A tryptophan sits on a helix in the middle of this binding site, with a methionine and several acidic residues nearby and a loop alongside. The target is the methylated-DNA-[protein]-cysteine S-methyltransferase DNA binding domain-containing protein of Crenobacter cavernae, and the binder is a 125-residue nanobody. Every structure and effect on binding here was computed by a structure prediction model, not measured.

Target sequence: MTLPNDFTARLAAQLAAVPEGRVVSYGQLSELAGRPRHARHVGQWLKHLPEASGLPWQRVVASDGTIPERGEGRADWQRMLLEEEGVPFKRDGRVDMTLARWIPEG

Starting nanobody, numbered sequentially along the chain: QVQLVESGGGVVQTGDSLMLSCTVSGHTSSIRPMGWFRQTPRKQREFVAAISRNGVSTIYGNSVKGRFTVSRDNAKNMVYLRMNSLKPEDTAVYFCAVVVRKEPSPNPILAFEYWGQGTQVTVSS

Structure prediction before any mutation:
């Protein structure tokens, strides 16, 4: 299933705006891109991003801070990249969303 | 603008330990994760281990978990791979590599931008 071009363009624009050291949830990104409650489609879009996209894919996590296990060590890799950015983590391995969630200006 | 040189490879016996070192020079302030990969002639390059800039987080490939330990010394710009309980299937050319990009690929092999020449490790039966 192919997502609408205007939605995927808005997803890319919003994701590109997430600053280093901050994260958004799948649901938050779908809302920012104009389609609330499309978190699963955001996840599928992220999974199929081109290798050369340059988008900060690592900055998208679940709303509770969980980094979903996707196999092949990708969750551990994403966690390491976020730690490199200074993203705070809870003791249980989840991102501390209270501290790390991006709040767009306004 | 980053150069990497591996050392410590050689021929060892099954069950032995070996430590690889990698010296990183050039524009080292931009380095983020550092890591180790390995390759045999017939296979794609395999992820072995990675370590975060501050040394707190490490990742290991499943085939080496529990046997290999990655560490780094940022004062010396070095990364190490200690390999214990070596098996013949660990025979490979080992490469150190570094990430300098802010938005690296989800595929770790593609995320590492700068690579050393590699050092051969051969584990005899």
């Amino acid at each position: 299933m192919t997502l609408p071009n205007d939605f995927t363009a808005r997803l890319a624009a919003q994701l590109a705006a997430v600053p280093e050291g901050r994260v958004v949830s799948y649901g938050q990104l779908s809302e920012l891109a104009g389609r609330p409650r499309h978190a699963r489609h955001v996840g599928q879009w992220l999974k199929h991003l081109p290798e050369a996209s340059g988008l900060p894919w690592q900055r998208v996590v679940a709303s509770d801070g969980t980094i979903p296990e996707r196999g092949e060590g990708r969750a551990d890799w994403q966690r390491m990249l976020l730690e490199e950015e200074g993203v705070p983590f809870k003791r249980d391995g989840r991102v501390d969303m209270t501290l790390a969630r991006w709040i767009p200006e306004g | 603008q980053v150069q990497l040189v591996e050392s410590g490879g050689g021929v060892v016996q099954t069950g032995d330990s070996l430590m690889l070192s990698c010296t990183v020079s050039g524009h080292t302030s931009s380095i983020r994760p550092m890591g180790w990969f390995r390759q045999t002639p017939r296979k794609q390059r395999e992820f072995v281990a990675a370590i975060s800039r501050n040394g707190v987080s490490t990742i290991y490939g499943n085939s080496v978990k529990g046997r290999f330990t990655v560490s780094r010394d940022n004062a010396k710009n070095m990364v190490y791979l200690r390999m214990n309980s070596l098996k013949p299937e660990d025979t490979a050319v080992y490469f150190c590599a570094v990430v300098v990009r802010k938005e690296p690929s989800p595929n770790p092999i593609l995320a590492f931008e700068y690579w050393g020449q590699g050092t051969q490790v051969t584990v005899s039966s």

That tryptophan, W77, was initially surrounded by the binder's P33 in CDR1, I59 in CDR2 and much of CDR3. CDR2 also met the target's M80, E83 and E84, while CDR3 reached the target loop from E51 to R59. Each round modified the parent sequence, meaning the best design so far.

Round 1 tried V99L in CDR3, and predicted affinity hardly moved. Valine had only grazed the target's W77 and leucine rested against it, but the added contact brought no clear benefit, so valine stayed.

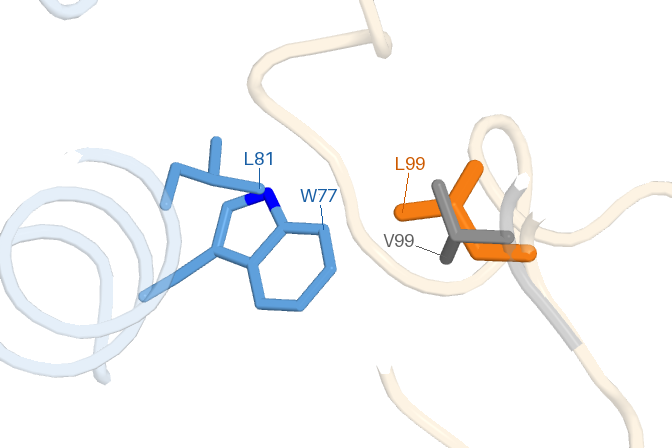
V99L beside target W77 and L81, with the old side chain gray, the new one orange and target residues blue. Dashes in these pictures mark polar contacts in a single prediction; the text counts only contacts that most of the models share.

Round 2 paired V99Y with A111L, also in CDR3, and was predicted to bind worse. A111 had lain against the target's W77. Two larger side chains may have crowded the ring, but the variant could not be placed reliably, and neither substitution can be blamed alone.

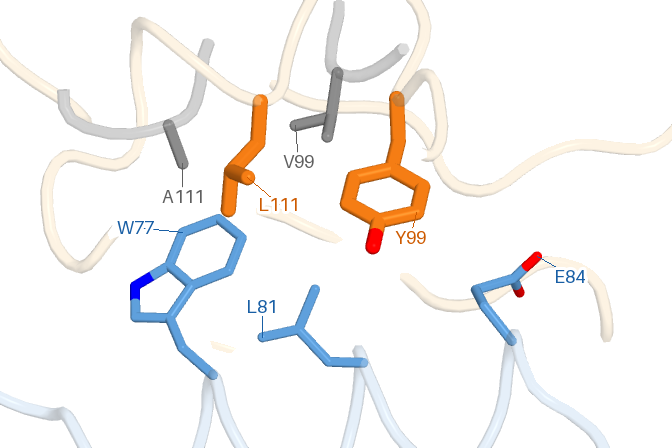
V99Y and A111L with target W77, L81 and E84.

With N107S and P108N in round 3, predicted affinity was far lower. In the parent's CDR3, N107 had brushed the target's E51 and P108 had leaned on its W77. The new binding geometry was uncertain, though a polar asparagine is plausibly a poor cover for tryptophan.

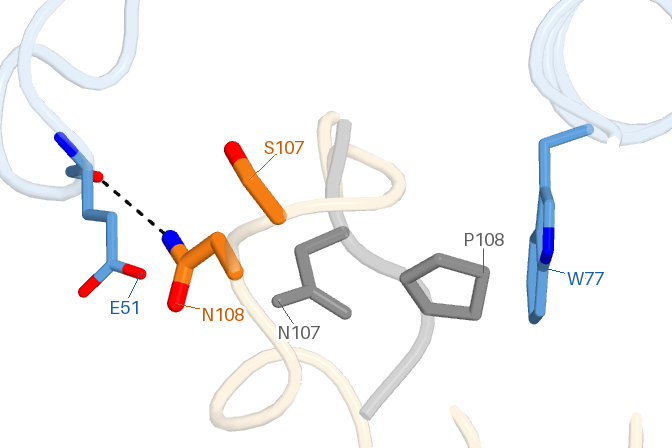
N107S and P108N with target E51 and W77.

Round 4, P106A in CDR3, was predicted to bind about as well as the parent sequence and was not kept. Alanine touched the target's other site tryptophan, W57, as proline had, suggesting that the proline ring was dispensable.

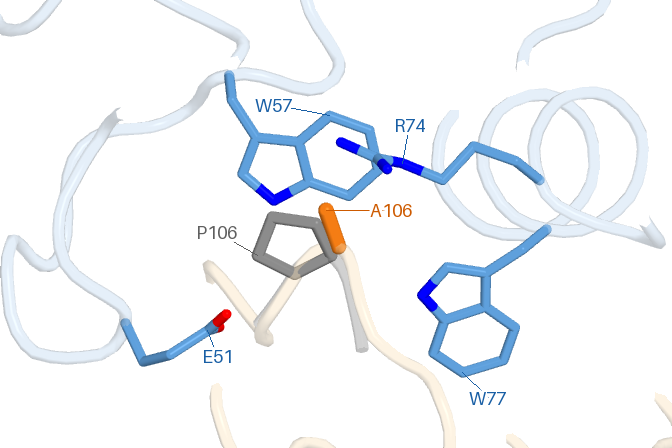
P106A among target E51, W57, R74 and W77.

Round 5 introduced I59Y in CDR2, and the modelled interface deteriorated. Isoleucine had fitted against the target's D76, W77 and M80. Tyrosine kept D76 and hydrogen-bonded to the target backbone at E72 and G73, but left W77 and M80, and the binder's P104 also lost W77. The new bonds apparently could not repay the lost nonpolar packing.

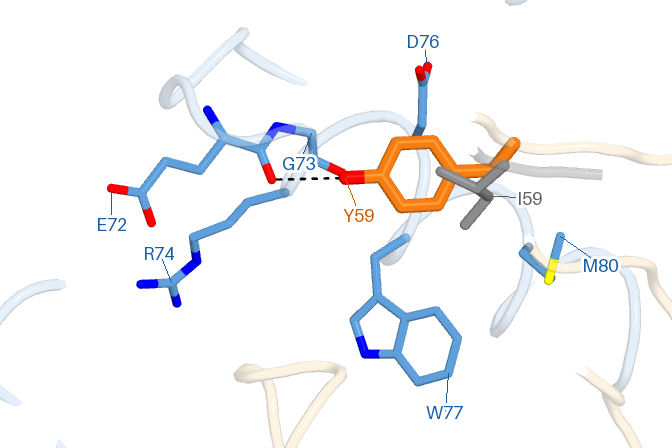
I59Y with target E72, G73, D76, W77 and M80.

In round 6, S52R in CDR2 and S105T in CDR3 were predicted to destabilize the complex severely. S52 had nestled against the target's M80 and E84, and the backbone of S105 had hydrogen-bonded to its W77. Arginine may have been too bulky, but with two substitutions and no dependable structure, the cause stayed open.

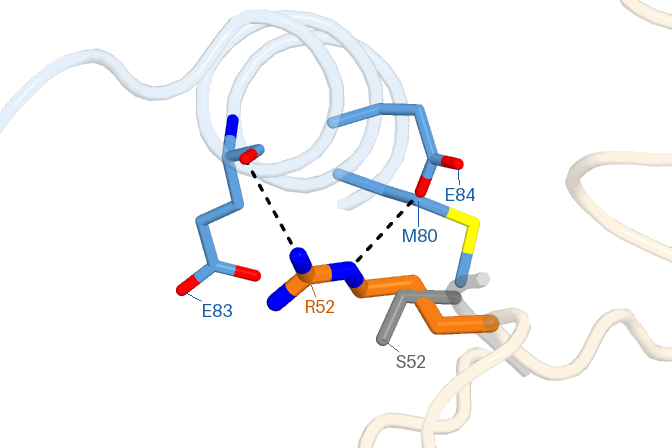
S52R beside target M80, E83 and E84.

Round 7 tested S105F, which left predicted affinity essentially level. The backbone bond to the target's W77 survived, and phenylalanine added contact with its E51 and A52. Neighbouring binder residues gained contacts on the target loop, while P104 slipped off W77. Those changes may have cancelled out, and serine stayed.

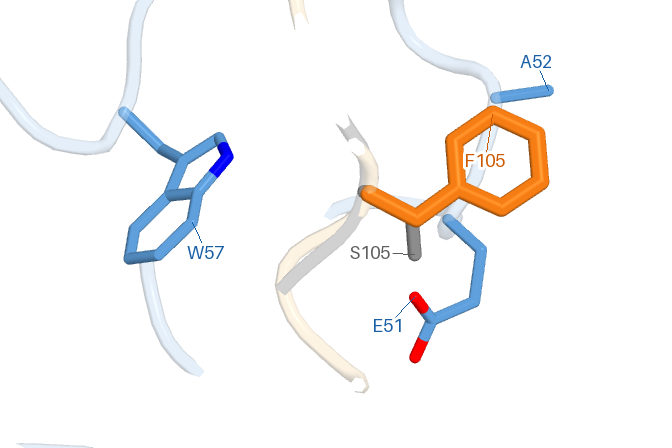
S105F with target E51, A52 and W57.

Predicted affinity fell with I59R in round 8. The arginine formed a salt bridge to the target's E83 and a hydrogen bond to its D76 backbone, but approached the target's positively charged R79. Like tyrosine, it gave up W77, which suggests that isoleucine's fit against that ring mattered.

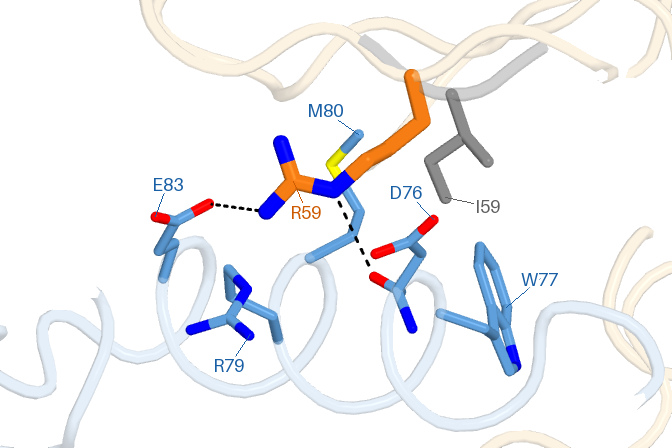
I59R with target D76, W77, R79, M80 and E83.

Round 9 combined P108G and A111P and was predicted to bind far worse. Both original residues had touched the target's W77, and no trustworthy arrangement emerged for their replacements. Glycine loosens a backbone and proline restricts it, so CDR3 may have changed shape.

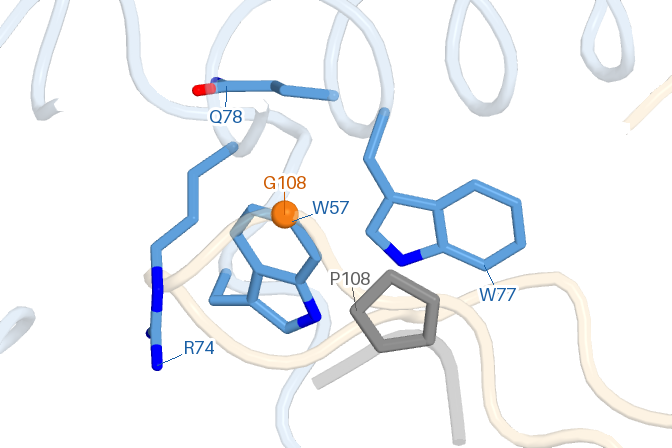
P108G, laid onto the parent's pose, with target W57, R74, W77 and Q78.

A111V and F112I followed in round 10, and the modelled interface deteriorated sharply. These CDR3 positions also bordered the target's W77. Side chains that branch close to the backbone may fit poorly there, although the complex was too uncertain to show it. The starting design remained the parent sequence.

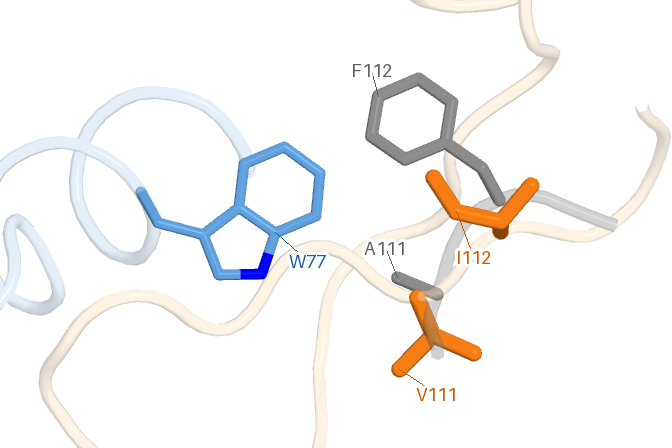
A111V and F112I, laid onto the parent's pose, with target W77.

Round 11 made the single substitution P108I, and predicted affinity rose. Isoleucine lay against the target's W77 as proline had, while the binder's F112 lost contact with it. The contacts alone do not explain the gain, though a snugger fit or a freer backbone might. P108I entered the parent sequence.

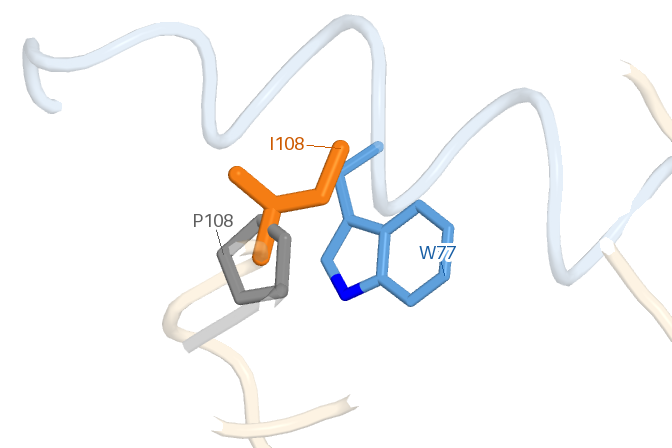
P108I beside target W77.

Round 12 brought I31V in CDR1 together with P106Q, and the pair was predicted to stabilize the complex. Position 31 made no lasting target contact before or after. P106 had by then been touching the target's W57 and R74; glutamine kept W57 and hydrogen-bonded to the target's L46 backbone. That bond is a plausible contributor, but neither substitution was tested alone. Both were carried forward.

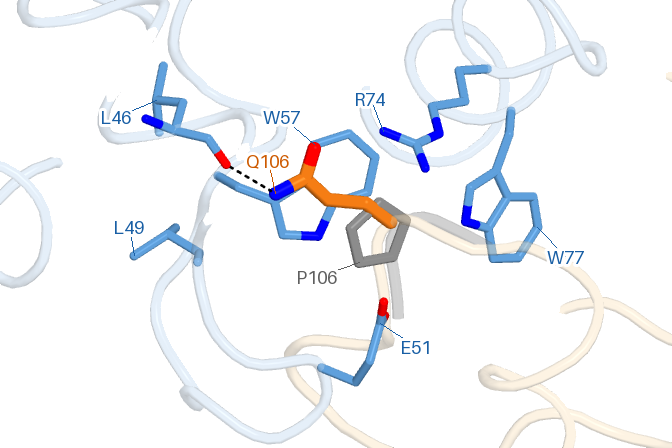
P106Q with target L46, W57, R74 and their neighbours.

In round 13, S52H and T58V in CDR2 gave much lower predicted affinity. Position 58 only skimmed the target's M80 either way. Histidine made new hydrogen bonds to the target's E84, but the binder's P33 lost its packing there and R53 lost its backbone bond to the same glutamate. The binder's E103 also let go of target Q58. As with arginine earlier, a large residue at 52 may have displaced its neighbours, though neither case isolated it.

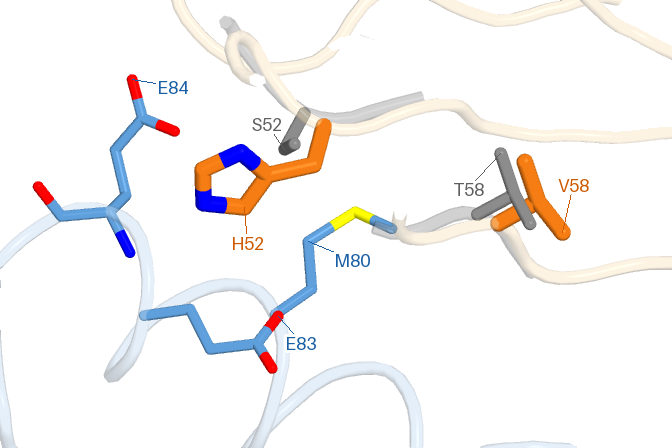
S52H and T58V with target M80, E83 and E84.

Round 14 tried E103N in CDR3, and the modelled interface improved. Glutamate had formed a salt bridge with the target's R59, but also sat near its negatively charged E85. Asparagine gave up both, kept the packing on target L55 and P56 and the hydrogen bond to Q58, and added a bond to the G54 backbone. A neutral amide seems to suit this patch of mixed charge, and it joined the parent sequence.

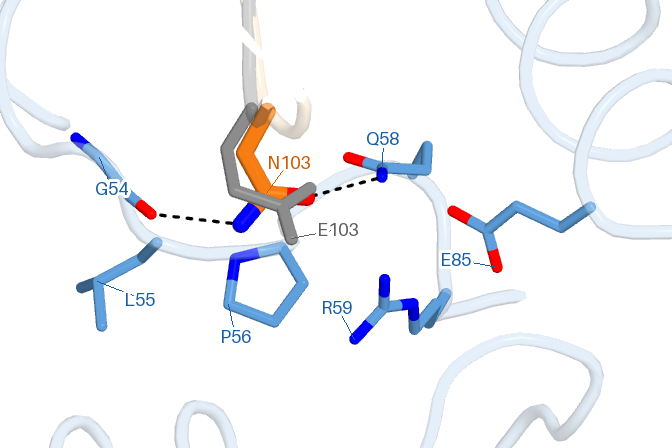
E103N with target G54, L55, P56, Q58, R59 and E85.

I108F, in round 15, was predicted to bind worse and was dropped. Both side chains rested on the target's W77, so the contacts offer no explanation. Perhaps the larger, flat ring fitted the space less well.

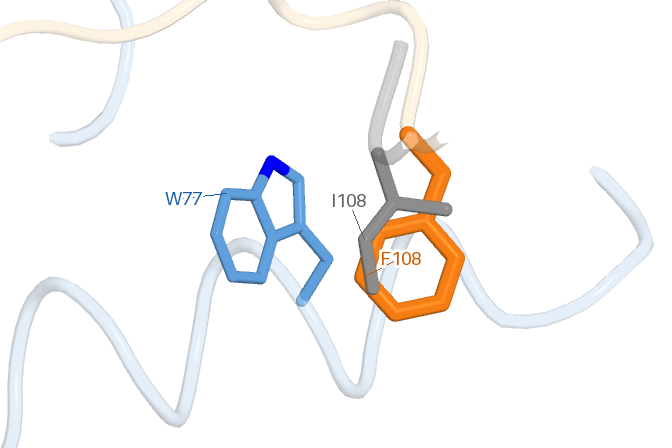
I108F beside target W77.

Round 16 tested S105P, with no appreciable change in predicted affinity. Proline traded serine's hydrogen bond to the target's E51 for simple packing, and the binder's S52 lost touch with target E84. The backbone bond to W77 persisted, as it had with phenylalanine, which may explain the tolerance. Serine was retained.

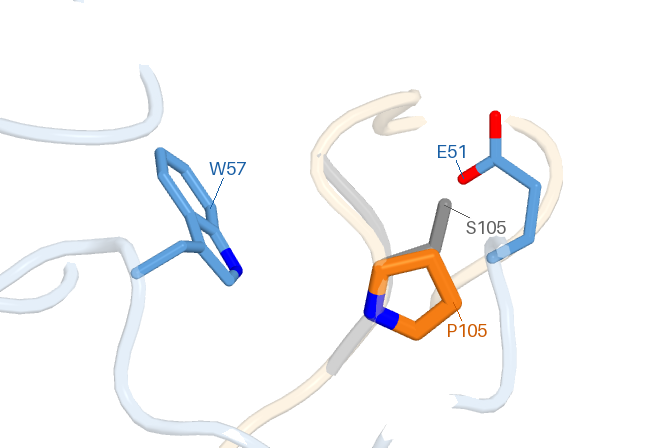
S105P with target E51 and W57.

The best design was therefore the one from round 14, carrying I31V, E103N, P106Q and P108I. It was predicted to bind far better than the start, with a confidently modelled interface in which Q106 also hydrogen-bonded to the target's R74.

Final sequence: QVQLVESGGGVVQTGDSLMLSCTVSGHTSSVRPMGWFRQTPRKQREFVAAISRNGVSTIYGNSVKGRFTVSRDNAKNMVYLRMNSLKPEDTAVYFCAVVVRKNPSQNIILAFEYWGQGTQVTVSS

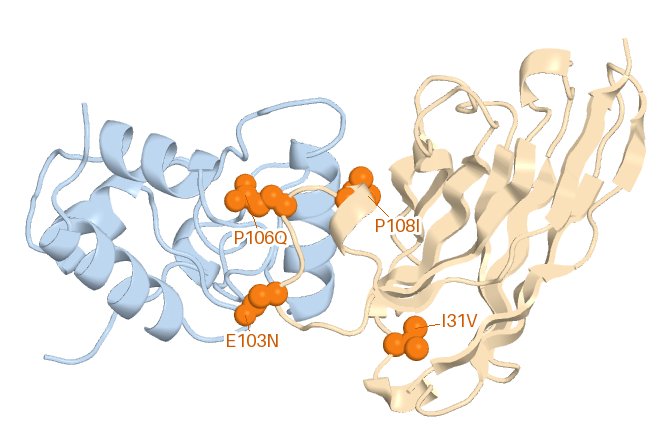
The whole final complex, with the target pale blue, the binder pale orange and side chains that differ from the start as orange spheres.

For this target, the predictions favor a close nonpolar enclosure of W77, built from the binder's P33, I59, P104, I108 and A111. Isoleucine did better than tyrosine or arginine at 59, and better than proline or phenylalanine at 108. Beside that core, they favor neutral amides that reach the target's backbone: asparagine at 103 and, less certainly, glutamine at 106. Binder position 105 bonds to W77 through its backbone and accepted serine, phenylalanine or proline. Along the target's M80, E83 and E84, the favored arrangement keeps a small S52, with hydrogen bonds from S57 and the R53 backbone.

The predictions discourage bulk at binder position 52, anything larger than alanine at 111, and glycine or asparagine at 108, though all these warnings come from paired substitutions. They also argue against giving up packing on W77 in exchange for a new hydrogen bond or salt bridge.